The target is a flavodoxin domain-containing protein from Bacillota.

Target sequence: MAKILLISSGLKHAQDFVEPFLKRLEVYLNSKADCDCIDVRRAETFDERTFFEYDQVVFLFSTAMNSIPSSTLEIFQKLELQSKNHTEIYALIACDEYEAEKCNLSERIIQKWCQREDLKFQGSLKIGSAFFIMKSASKFVVSNYIKDFATAIGKHESVDLKVSMLTDKIFMKTANKYWNKEIRKKYKEKMKK

Starting minibinder sequence: MLEKLEKVVQRVLKILSNRELAYAIYMTPEEFFIRNAELIKKTPEFSDYSVEEIKELARELLS

Predicted starting complex, target first:
Amino acid sequence: MAKILLISSGLKHAQDFVEPFLKRLEVYLNSKADCDCIDVRRAETFDERTFFEYDQVVFLFSTAMNSIPSSTLEIFQKLELQSKNHTEIYALIACDEYEAEKCNLSERIIQKWCQREDLKFQGSLKIGSAFFIMKSASKFVVSNYIKDFATAIGKHESVDLKVSMLTDKIFMKTANKYWNKEIRKKYKEKMKK
Amino acid sequence: MLEKLEKVVQRVLKILSNRELAYAIYMTPEEFFIRNAELIKKTPEFSDYSVEEIKELARELLS
């Protein structure tokens, strides 16, 4: 049985849209990692001294302006002087742009950090359109990708997954529905006064 | 008026790049209209309005 750490990072507001993906990943890991210990921590308050107690670590974050959150980078810096350990590292990286490829730079940074620290980088799930994907029928597609990601973690296998909303048309329709709802809400509030 | 506001959102969203659309999620409806007032003026629904009149409508109706 593996001891698994899920470390999420991000600022409040829109950067917290990693939370729905974290919750789904945790559900799928519990179904795969029979009786395993799964710890969920925030990077901002994580005690890095406990890092090597885990067999597998999953970093979860959104790329604010195409960069890794500072709290995650601080963990990397604090661990740089640790002795070698073959802890398996996975990443779930989300961005609000439609193209999941906008997560590639953040993945490369983590990969290079793992190489430097002699950690086993096992790969990533990269999610584009992260704000809207869970507000549309595409949520079932991304849930399947999260399930596949959890399966790879449970099997100690490498993984390279990318997902976004199925088409630009679906993305635009979801965005239009969202803004129309927000406009109606504000307009009706003003007309009641 | 509400129908005009909803229709113009559809038109503006079709013009925005994927990056611009992604950042729009952090705007209130008022901010969205003010920031895109130049594009909104180009729509049939608001062609008779000045850019400043569009911004004032947003402040009045969507704040």
């Amino acid at each position: 049985m593996a001891k698994i750490l899920l470390i999420s990072s991000g600022l409040k507001h829109a950067q917290d849209f990693v939370e729905p993906f974290l919750k789904r990943l945790e559900v799928y890991l519990n179904s795969k990692a029979d009786c395993d210990c799964i710890d969920v921590r925030r990077a901002e308050t994580f005690d890095e001294r406990t890092f090597f107690e885990y067999d597998q670590v999953v970093f979860l974050f959104s790329t604010a302006m195409n960069s890794i959150p500072s709290s995650t980078l601080e963990i990397f810096q604090k661990l740089e002087l640790q002795s070698k350990n073959h802890t398996e590292i996975y990443a779930l990286i989300a961005c609000d742009e439609y193209e999941a490829e906008k997560c590639n730079l953040s993945e490369r940074i983590i990969q290079k950090w793992c190489q430097r620290e002699d950690l086993k980088f096992q790969g990533s799930l990269k999610i584009g359109s992260a704000f809207f994907i869970m507000k549309s029928a595409s949520k079932f597609v991304v849930s399947n990708y999260i399930k596949d990601f959890a399966t790879a973690i449970g099997k100690h296998e490498s993984v390279d997954l990318k997902v976004s909303m199925l088409t630009d048309k679906i993305f635009m329709k979801t965005a239009n529905k969202y803004w129309n709802k927000e406009i109606r809400k504000k307009y009706k509030e003003k007309m009641k006064k | 008026m509400l129908e005009k506001l909803e229709k113009v959102v559809q038109r503006v969203l079709k013009i925005l790049s994927n990056r611009e659309l992604a950042y729009a999620i952090y705007m209130t409806p008022e901010e969205f209209f003010i920031r895109n007032a130049e594009l909104i003026k180009k729509t049939p629904e608001f062609s008779d309005y000045s850019v400043e009149e569009i911004k004032e409508l947003a402040r009045e109706l969507l704040s």

All structures and binding outcomes here are computed predictions, not measurements.

Problem: What is the expected affinity change for the E6V, I25S mutant?

Solution: None to speak of, so the starting sequence remains the working design. In binder helix 1, Val6 still touches the target's Asn180 and Arg184, while the salt bridge to Arg184 passes from the binder's Glu6 to its Glu3. In helix 2, the smaller Ser25 keeps the target's Phe131 and Phe132 but no longer reaches Trp179. The new salt bridge may offset the losses.

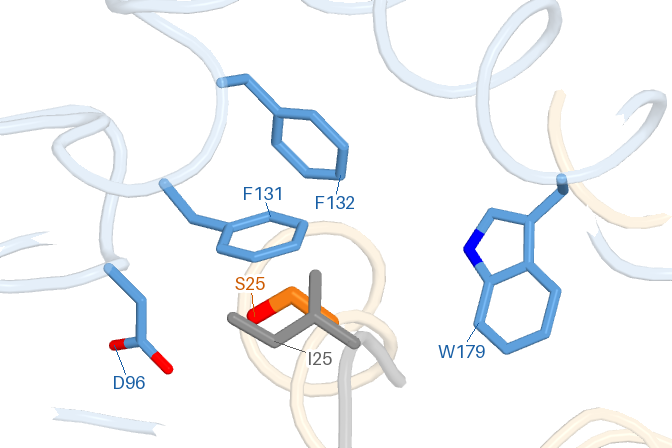
I25S beside target Asp96, Phe131, Phe132 and Trp179, with the old side chain gray, the new one orange and target residues blue. Here and below, any dashes link polar atoms that lie close in one sampled model; the discussion ignores those that don't recur across predictions.

Problem: What would you expect if L21Q and Y26L were applied to the binder?

Solution: Expect weaker binding, likely; neither is kept. In binder helix 2, Leu21 lies against the target's Phe171, Met172 and Ala175, and Tyr26 hydrogen-bonds to its Asp96. The mutant cannot be placed reliably. Glutamine brings a polar amide to a greasy patch and leucine cannot make the side-chain bond, so either could be responsible.

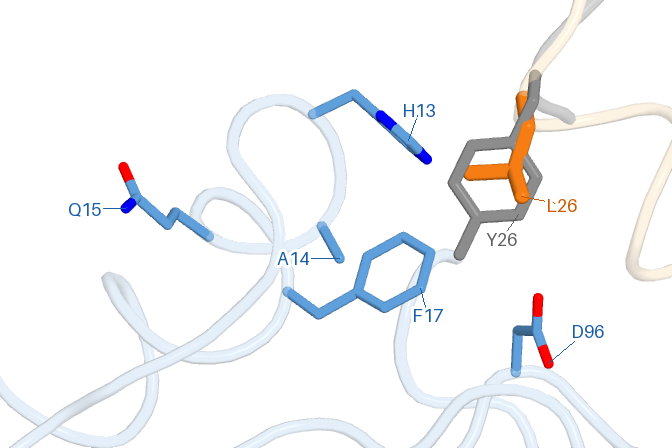
Y26L near target His13, Phe17 and Asp96.

Problem: What's the verdict on A24S?

Solution: Favourable: predicted binding improves, and Ser24 enters the working design. Ala24, in binder helix 2, rests against the target's Trp179. Serine preserves that contact and adds a hydrogen bond to the same residue. A hydroxyl that finds a partner while adding little bulk probably explains the gain.

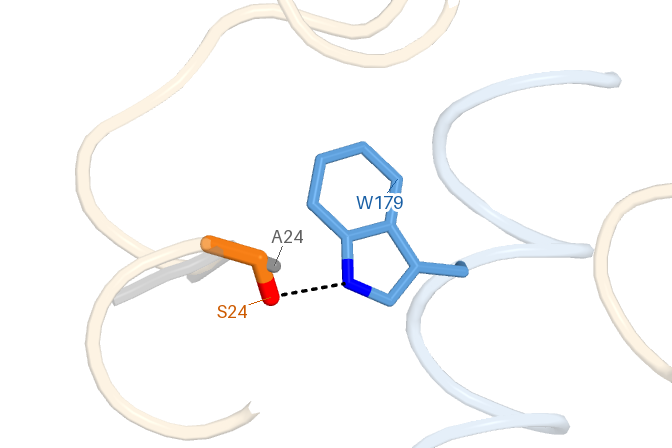
A24S next to target Trp179.

Problem: Would P29R make the binder better?

Solution: Probably not; it looks far worse in the prediction and is dropped. Pro29, in binder helix 3, fits against the target's Trp179, Glu182 and Lys186. With arginine, no dependable complex emerges. A long, charged chain may suit this spot poorly, and proline's rigid ring may also help shape the binder.

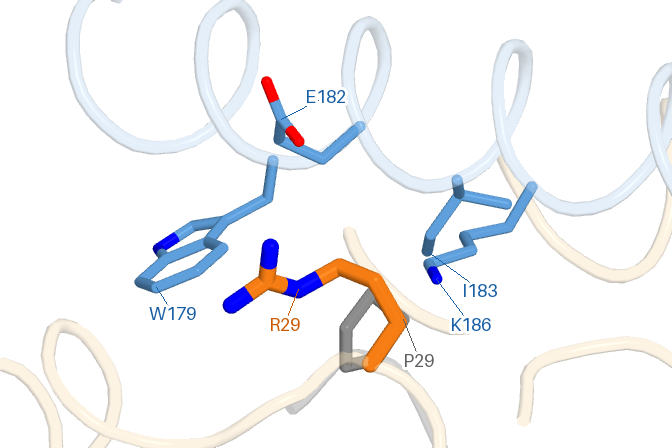
P29R among target Trp179, Glu182, Ile183 and Lys186.

Problem: What is the expected affinity change for A22Y with P29W?

Solution: A large decrease, so the working design stands. The binder's Ala22, in helix 2, sits against the target's Asp96 and Glu97, and its Pro29 against Trp179, Glu182 and Lys186. The mutant's binding position is uncertain. Both replacements put big rings where compact residues fit, so crowding is plausible at either site.

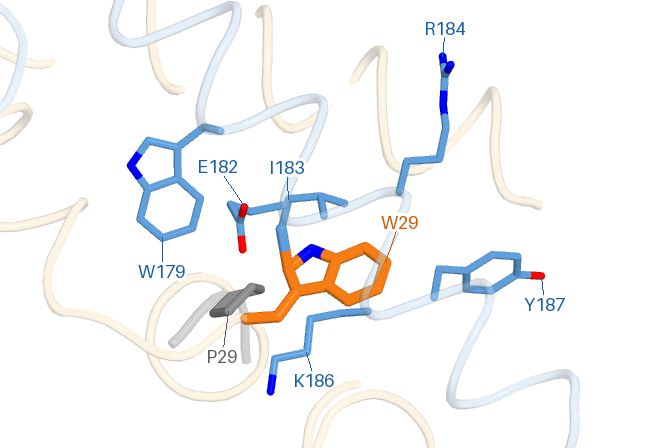
P29W beside target Trp179, Glu182, Ile183 and Lys186.

Problem: What would you expect from Y26R together with L62F?

Solution: Expect roughly unchanged binding; the pair is not adopted. The binder's Arg26 turns tyrosine's hydrogen bond with target Asp96 into a salt bridge, keeps His13 and adds Phe17. Near the binder's end, Phe62 settles onto the target's Ile183 and Lys186, which leucine only grazes. However, the binder's Ser24 and Ser63 lose their hydrogen bonds to target Trp179 and Lys190, so gains and losses may cancel.

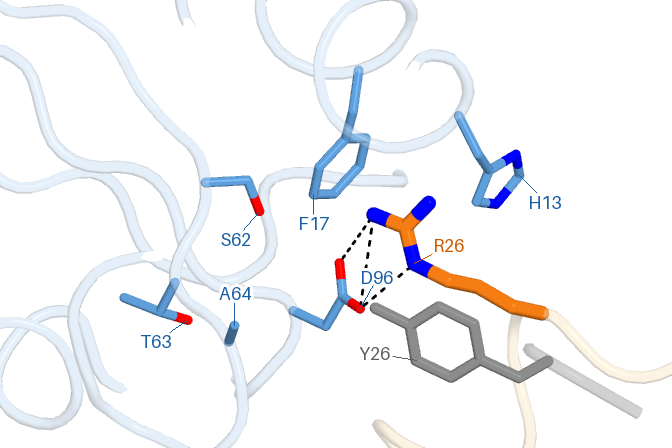
Y26R with target His13, Phe17 and Asp96.

Problem: What's the verdict on E6H plus T28M?

Solution: Unfavourable, with weaker predicted binding, and both are discarded. The binder's His6 hydrogen-bonds to the backbone of target Asn180 and touches Ile183, but gives up glutamate's salt bridge with Arg184. Binder loop residue 28 only brushes the target as either threonine or methionine. Losing touch with Arg184 may matter, though the two effects cannot be separated.

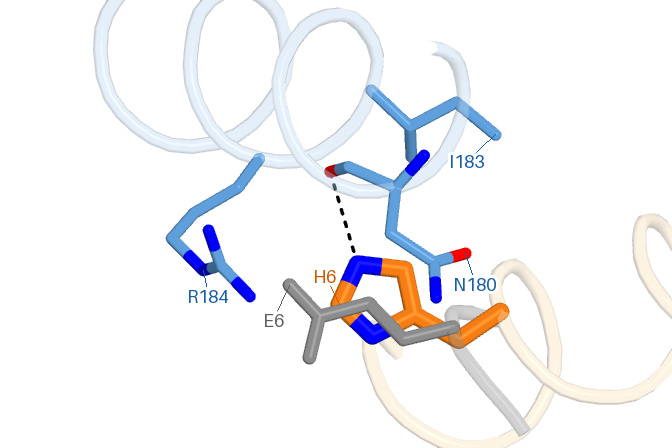
E6H near target Asn180, Ile183 and Arg184.

Problem: Would L5F and V9S make the binder better?

Solution: Probably not; predicted binding is worse, and neither carries forward. In binder helix 1, Leu5 covers the target's Ile183 and Tyr187, and Val9 its Trp179 and Ile183. Phe5 retains only Tyr187, while small, polar Ser9 hardly reaches the target. Thinner hydrophobic packing is the likely cost.

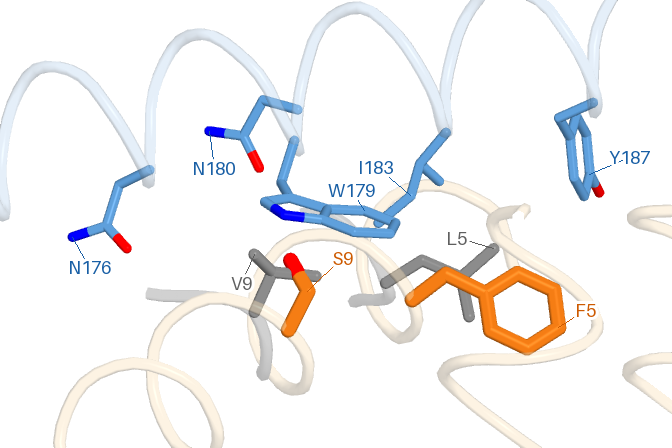
V9S and L5F facing target Trp179, Ile183 and Tyr187.

Problem: What is the expected affinity change for P29F with L61D?

Solution: A large decrease, and the mutant is set aside with no trustworthy model of its complex. Phenylalanine displaces the binder's Pro29 from beside target Trp179, and aspartate puts a charge in helix 4 where Leu61 meets target Tyr187. Either could hurt, but the result matches the other bulky replacements of Pro29.

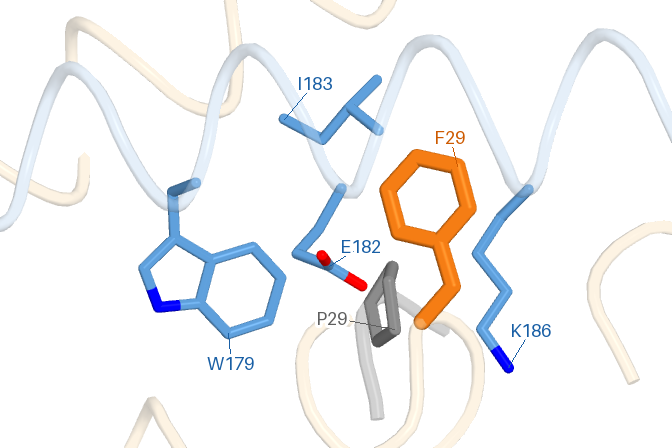
P29F among target Trp179, Glu182, Ile183 and Lys186.

Problem: What would you expect if Y26T were applied to the binder?

Solution: Expect weaker binding, likely, so Tyr26 stays. The binder's Thr26 still touches target His13 but loses the hydrogen bond to Asp96, and the bond from binder Ser24 to target Trp179 also disappears. Tyrosine and arginine both reach Asp96; threonine, despite its hydroxyl, seems too short.

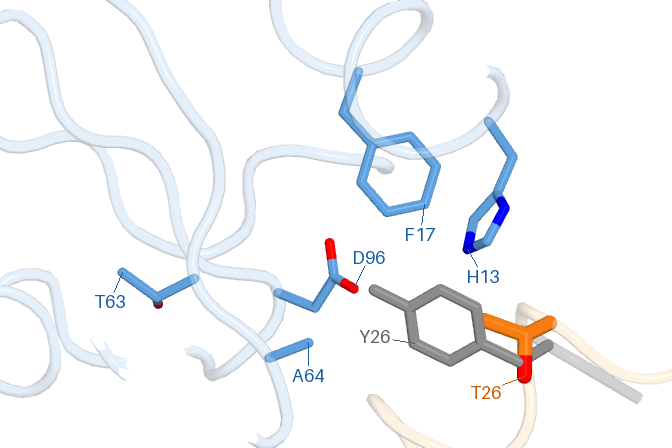
Y26T near target His13, Phe17 and Asp96.

Problem: What's the verdict on M1L with E6I?

Solution: Favourable: binding is predicted to improve, and both join the working design. The binder's Ile6 trades a salt bridge for packing against target Ile183 and Arg184, while Leu1 has less contact with target Tyr187 than methionine did. Farther away, binder Asn18 gains a hydrogen bond to target Asp168, and binder Tyr23 packs against Asp96 and Glu97. Isoleucine's nonpolar bulk plausibly helps, but neither replacement is tested alone.

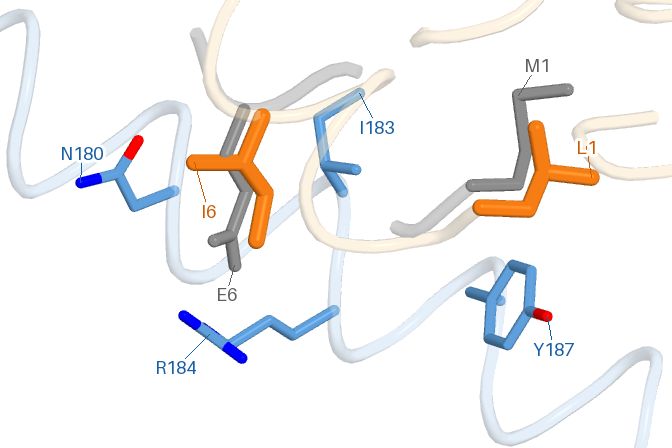
E6I and M1L beside target Asn180, Ile183, Arg184 and Tyr187.

Problem: Would N18Y and Y23H make the binder better?

Solution: Probably not; the prediction is far worse, and both are rejected. In binder helix 2, Tyr18 keeps asparagine's hydrogen bond to target Asp168 and its contact with Phe171. His23, however, merely skims target Asp96, whereas Tyr23 lies against Met65, Asp96 and Glu97 and hydrogen-bonds to Glu97. The visible losses point toward position 23, without clearing position 18.

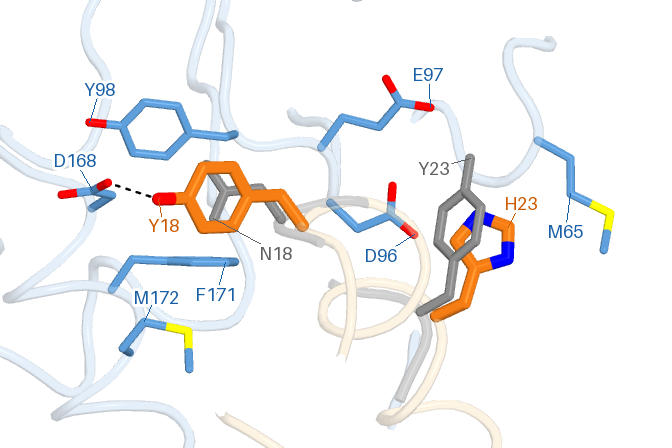
N18Y and Y23H with target Met65, Asp96, Glu97, Asp168 and Phe171.

Problem: What is the expected affinity change for Q10N with Y23S?

Solution: A decrease, leaving the working design as it is. In binder helix 1, Asn10 hydrogen-bonds to target Asn176, which Gln10 scarcely touches. But the binder's Ser23 holds none of tyrosine's contacts, its Arg19 loses a salt bridge to target Glu97, and its Val9 slips off target Trp179. Removing the tyrosine ring probably outweighs the new bond.

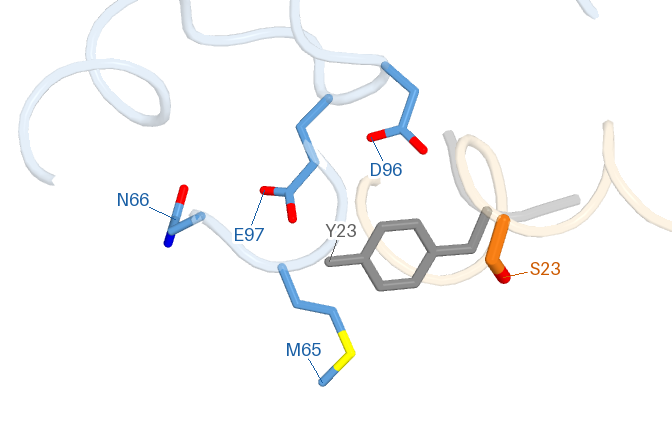
Y23S near target Met65, Asp96 and Glu97.

Problem: What would you expect from N18I together with S24G?

Solution: Expect much weaker binding, probably; neither is retained. The mutant has no convincing docked arrangement. These replacements remove the binder side chains that hydrogen-bond to target Asp168 and Trp179, respectively, and glycine may also loosen helix 2. Their separate costs are unknown.

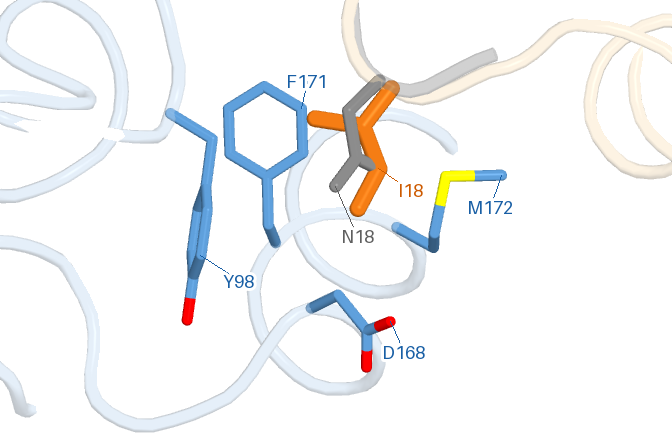
N18I beside target Tyr98, Asp168, Phe171 and Met172.

Problem: What's the verdict on L62H?

Solution: Strongly unfavourable, with much weaker predicted binding, so Leu62 stays. This binder loop residue leans on target Lys186, and with histidine the complex cannot be modelled with confidence. Phenylalanine was tolerated here alongside Y26R, suggesting that polarity matters more than ring size. One modest contact does not explain so large a drop.

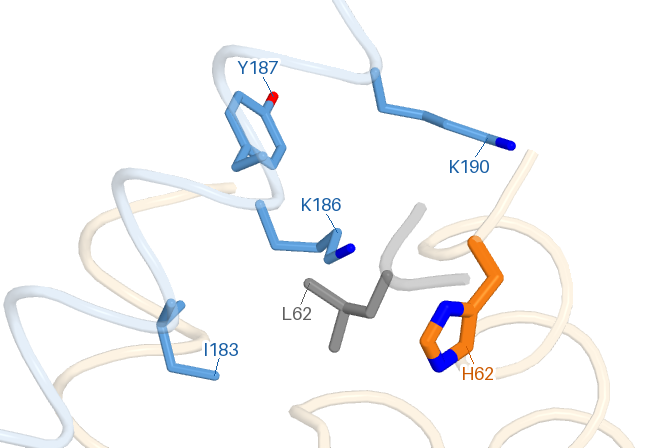
L62H, overlaid on the earlier design's pose, near target Ile183, Lys186, Tyr187 and Lys190.

Problem: Would L2K and L21F make the binder better?

Solution: Probably not; the mutant is predicted to be far worse and is dropped. The binder's Leu2 packs against target Arg184 and Tyr187, and its Leu21 against Phe171, Met172 and Ala175. No reliable placement is found after the change. Lysine might be repelled by Arg184, phenylalanine might overfill its patch, or both.

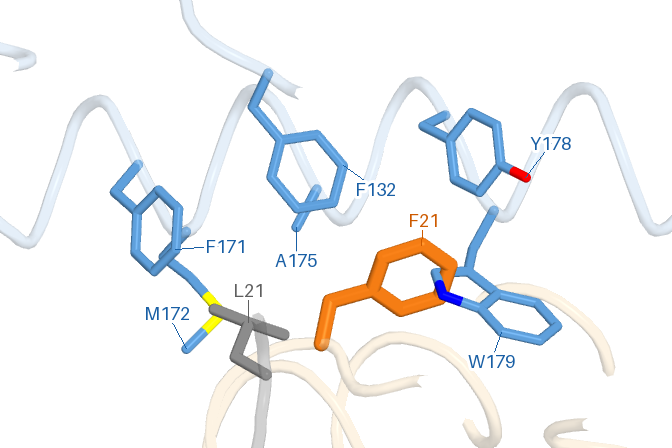
L21F, overlaid on the earlier design's pose, among target Phe171, Met172, Ala175 and Trp179.

Problem: What is the expected affinity change for E3P with Q10M?

Solution: A decrease, so neither is taken up. The binder's Met10 makes fuller contact with target Asn176 than glutamine does, but Pro3 forfeits Glu3's salt bridge with target Arg184. Binder Tyr23 also stops packing against target Glu97. The lost charge pair, or proline disturbing helix 1, may account for the result.

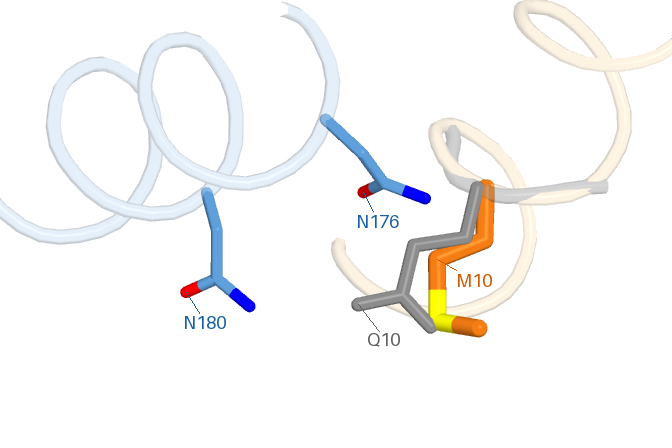
Q10M next to target Asn176 and Asn180.

Problem: What would you expect if Q10N and L21I were applied to the binder?

Solution: Expect stronger binding, probably, and both enter the working design. The binder's Asn10 again hydrogen-bonds to target Asn176 and now packs against it too, this time with binder Tyr23 intact. The binder's Ile21 keeps the target's Phe171 and Met172 while giving up Ala175. The shorter amide at position 10 offers the clearest explanation, though isoleucine's fit may contribute.

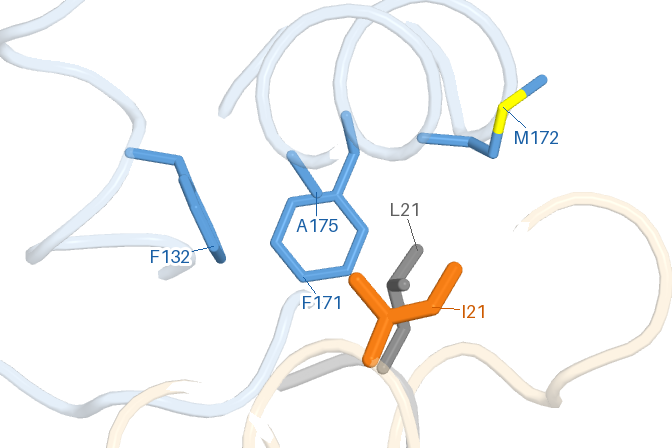
L21I beside target Phe132, Phe171, Met172 and Ala175.

The best design overall carries M1L, E6I, Q10N, L21I and A24S. It is predicted to bind far better than the start, with a confidently modelled interface.

Final sequence: LLEKLIKVVNRVLKILSNREIAYSIYMTPEEFFIRNAELIKKTPEFSDYSVEEIKELARELLS

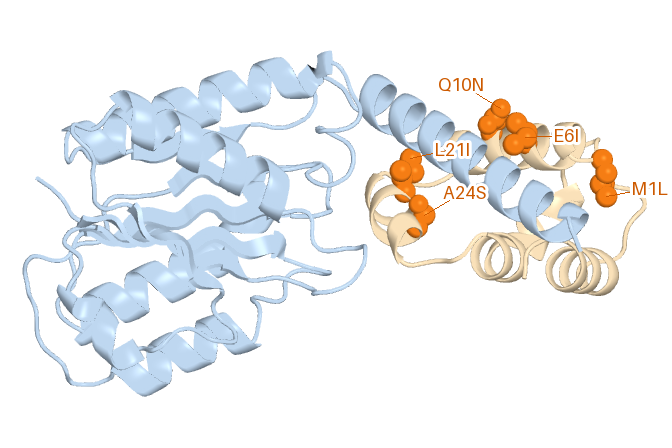
The whole final complex, with the target pale blue, the binder pale orange and side chains that differ from the start as orange spheres.

Against this target, the predictions favor nonpolar cover for the helical surface formed by its Trp179, Ile183 and Tyr187. The binder supplies this through Leu2, Leu5, Ile6, Val9, Leu13, Phe32, Phe33 and Leu62, with a compact proline at 29. Binder position 21 suits leucine or isoleucine against the target's Phe171 and Met172, and Ile25 covers its Phe131 and Phe132.

The favored polar side chains match the distance to their partners. Short ones serve at binder positions 24 and 10, with serine bonding to target Trp179 and asparagine to Asn176. The target's acidic Asp96 and Glu97 call for longer reach: tyrosine at binder position 23, arginine at 19, and tyrosine or possibly arginine at 26. The binder's Glu3 pairs with target Arg184.

The predictions argue against arginine at binder position 29, threonine at 26 and histidine at 62, each tested alone. More tentatively, since the evidence comes from paired replacements, avoid large rings at 21, 22 or 29, smaller residues at 23, and polar or charged groups at 2, 9 or 21.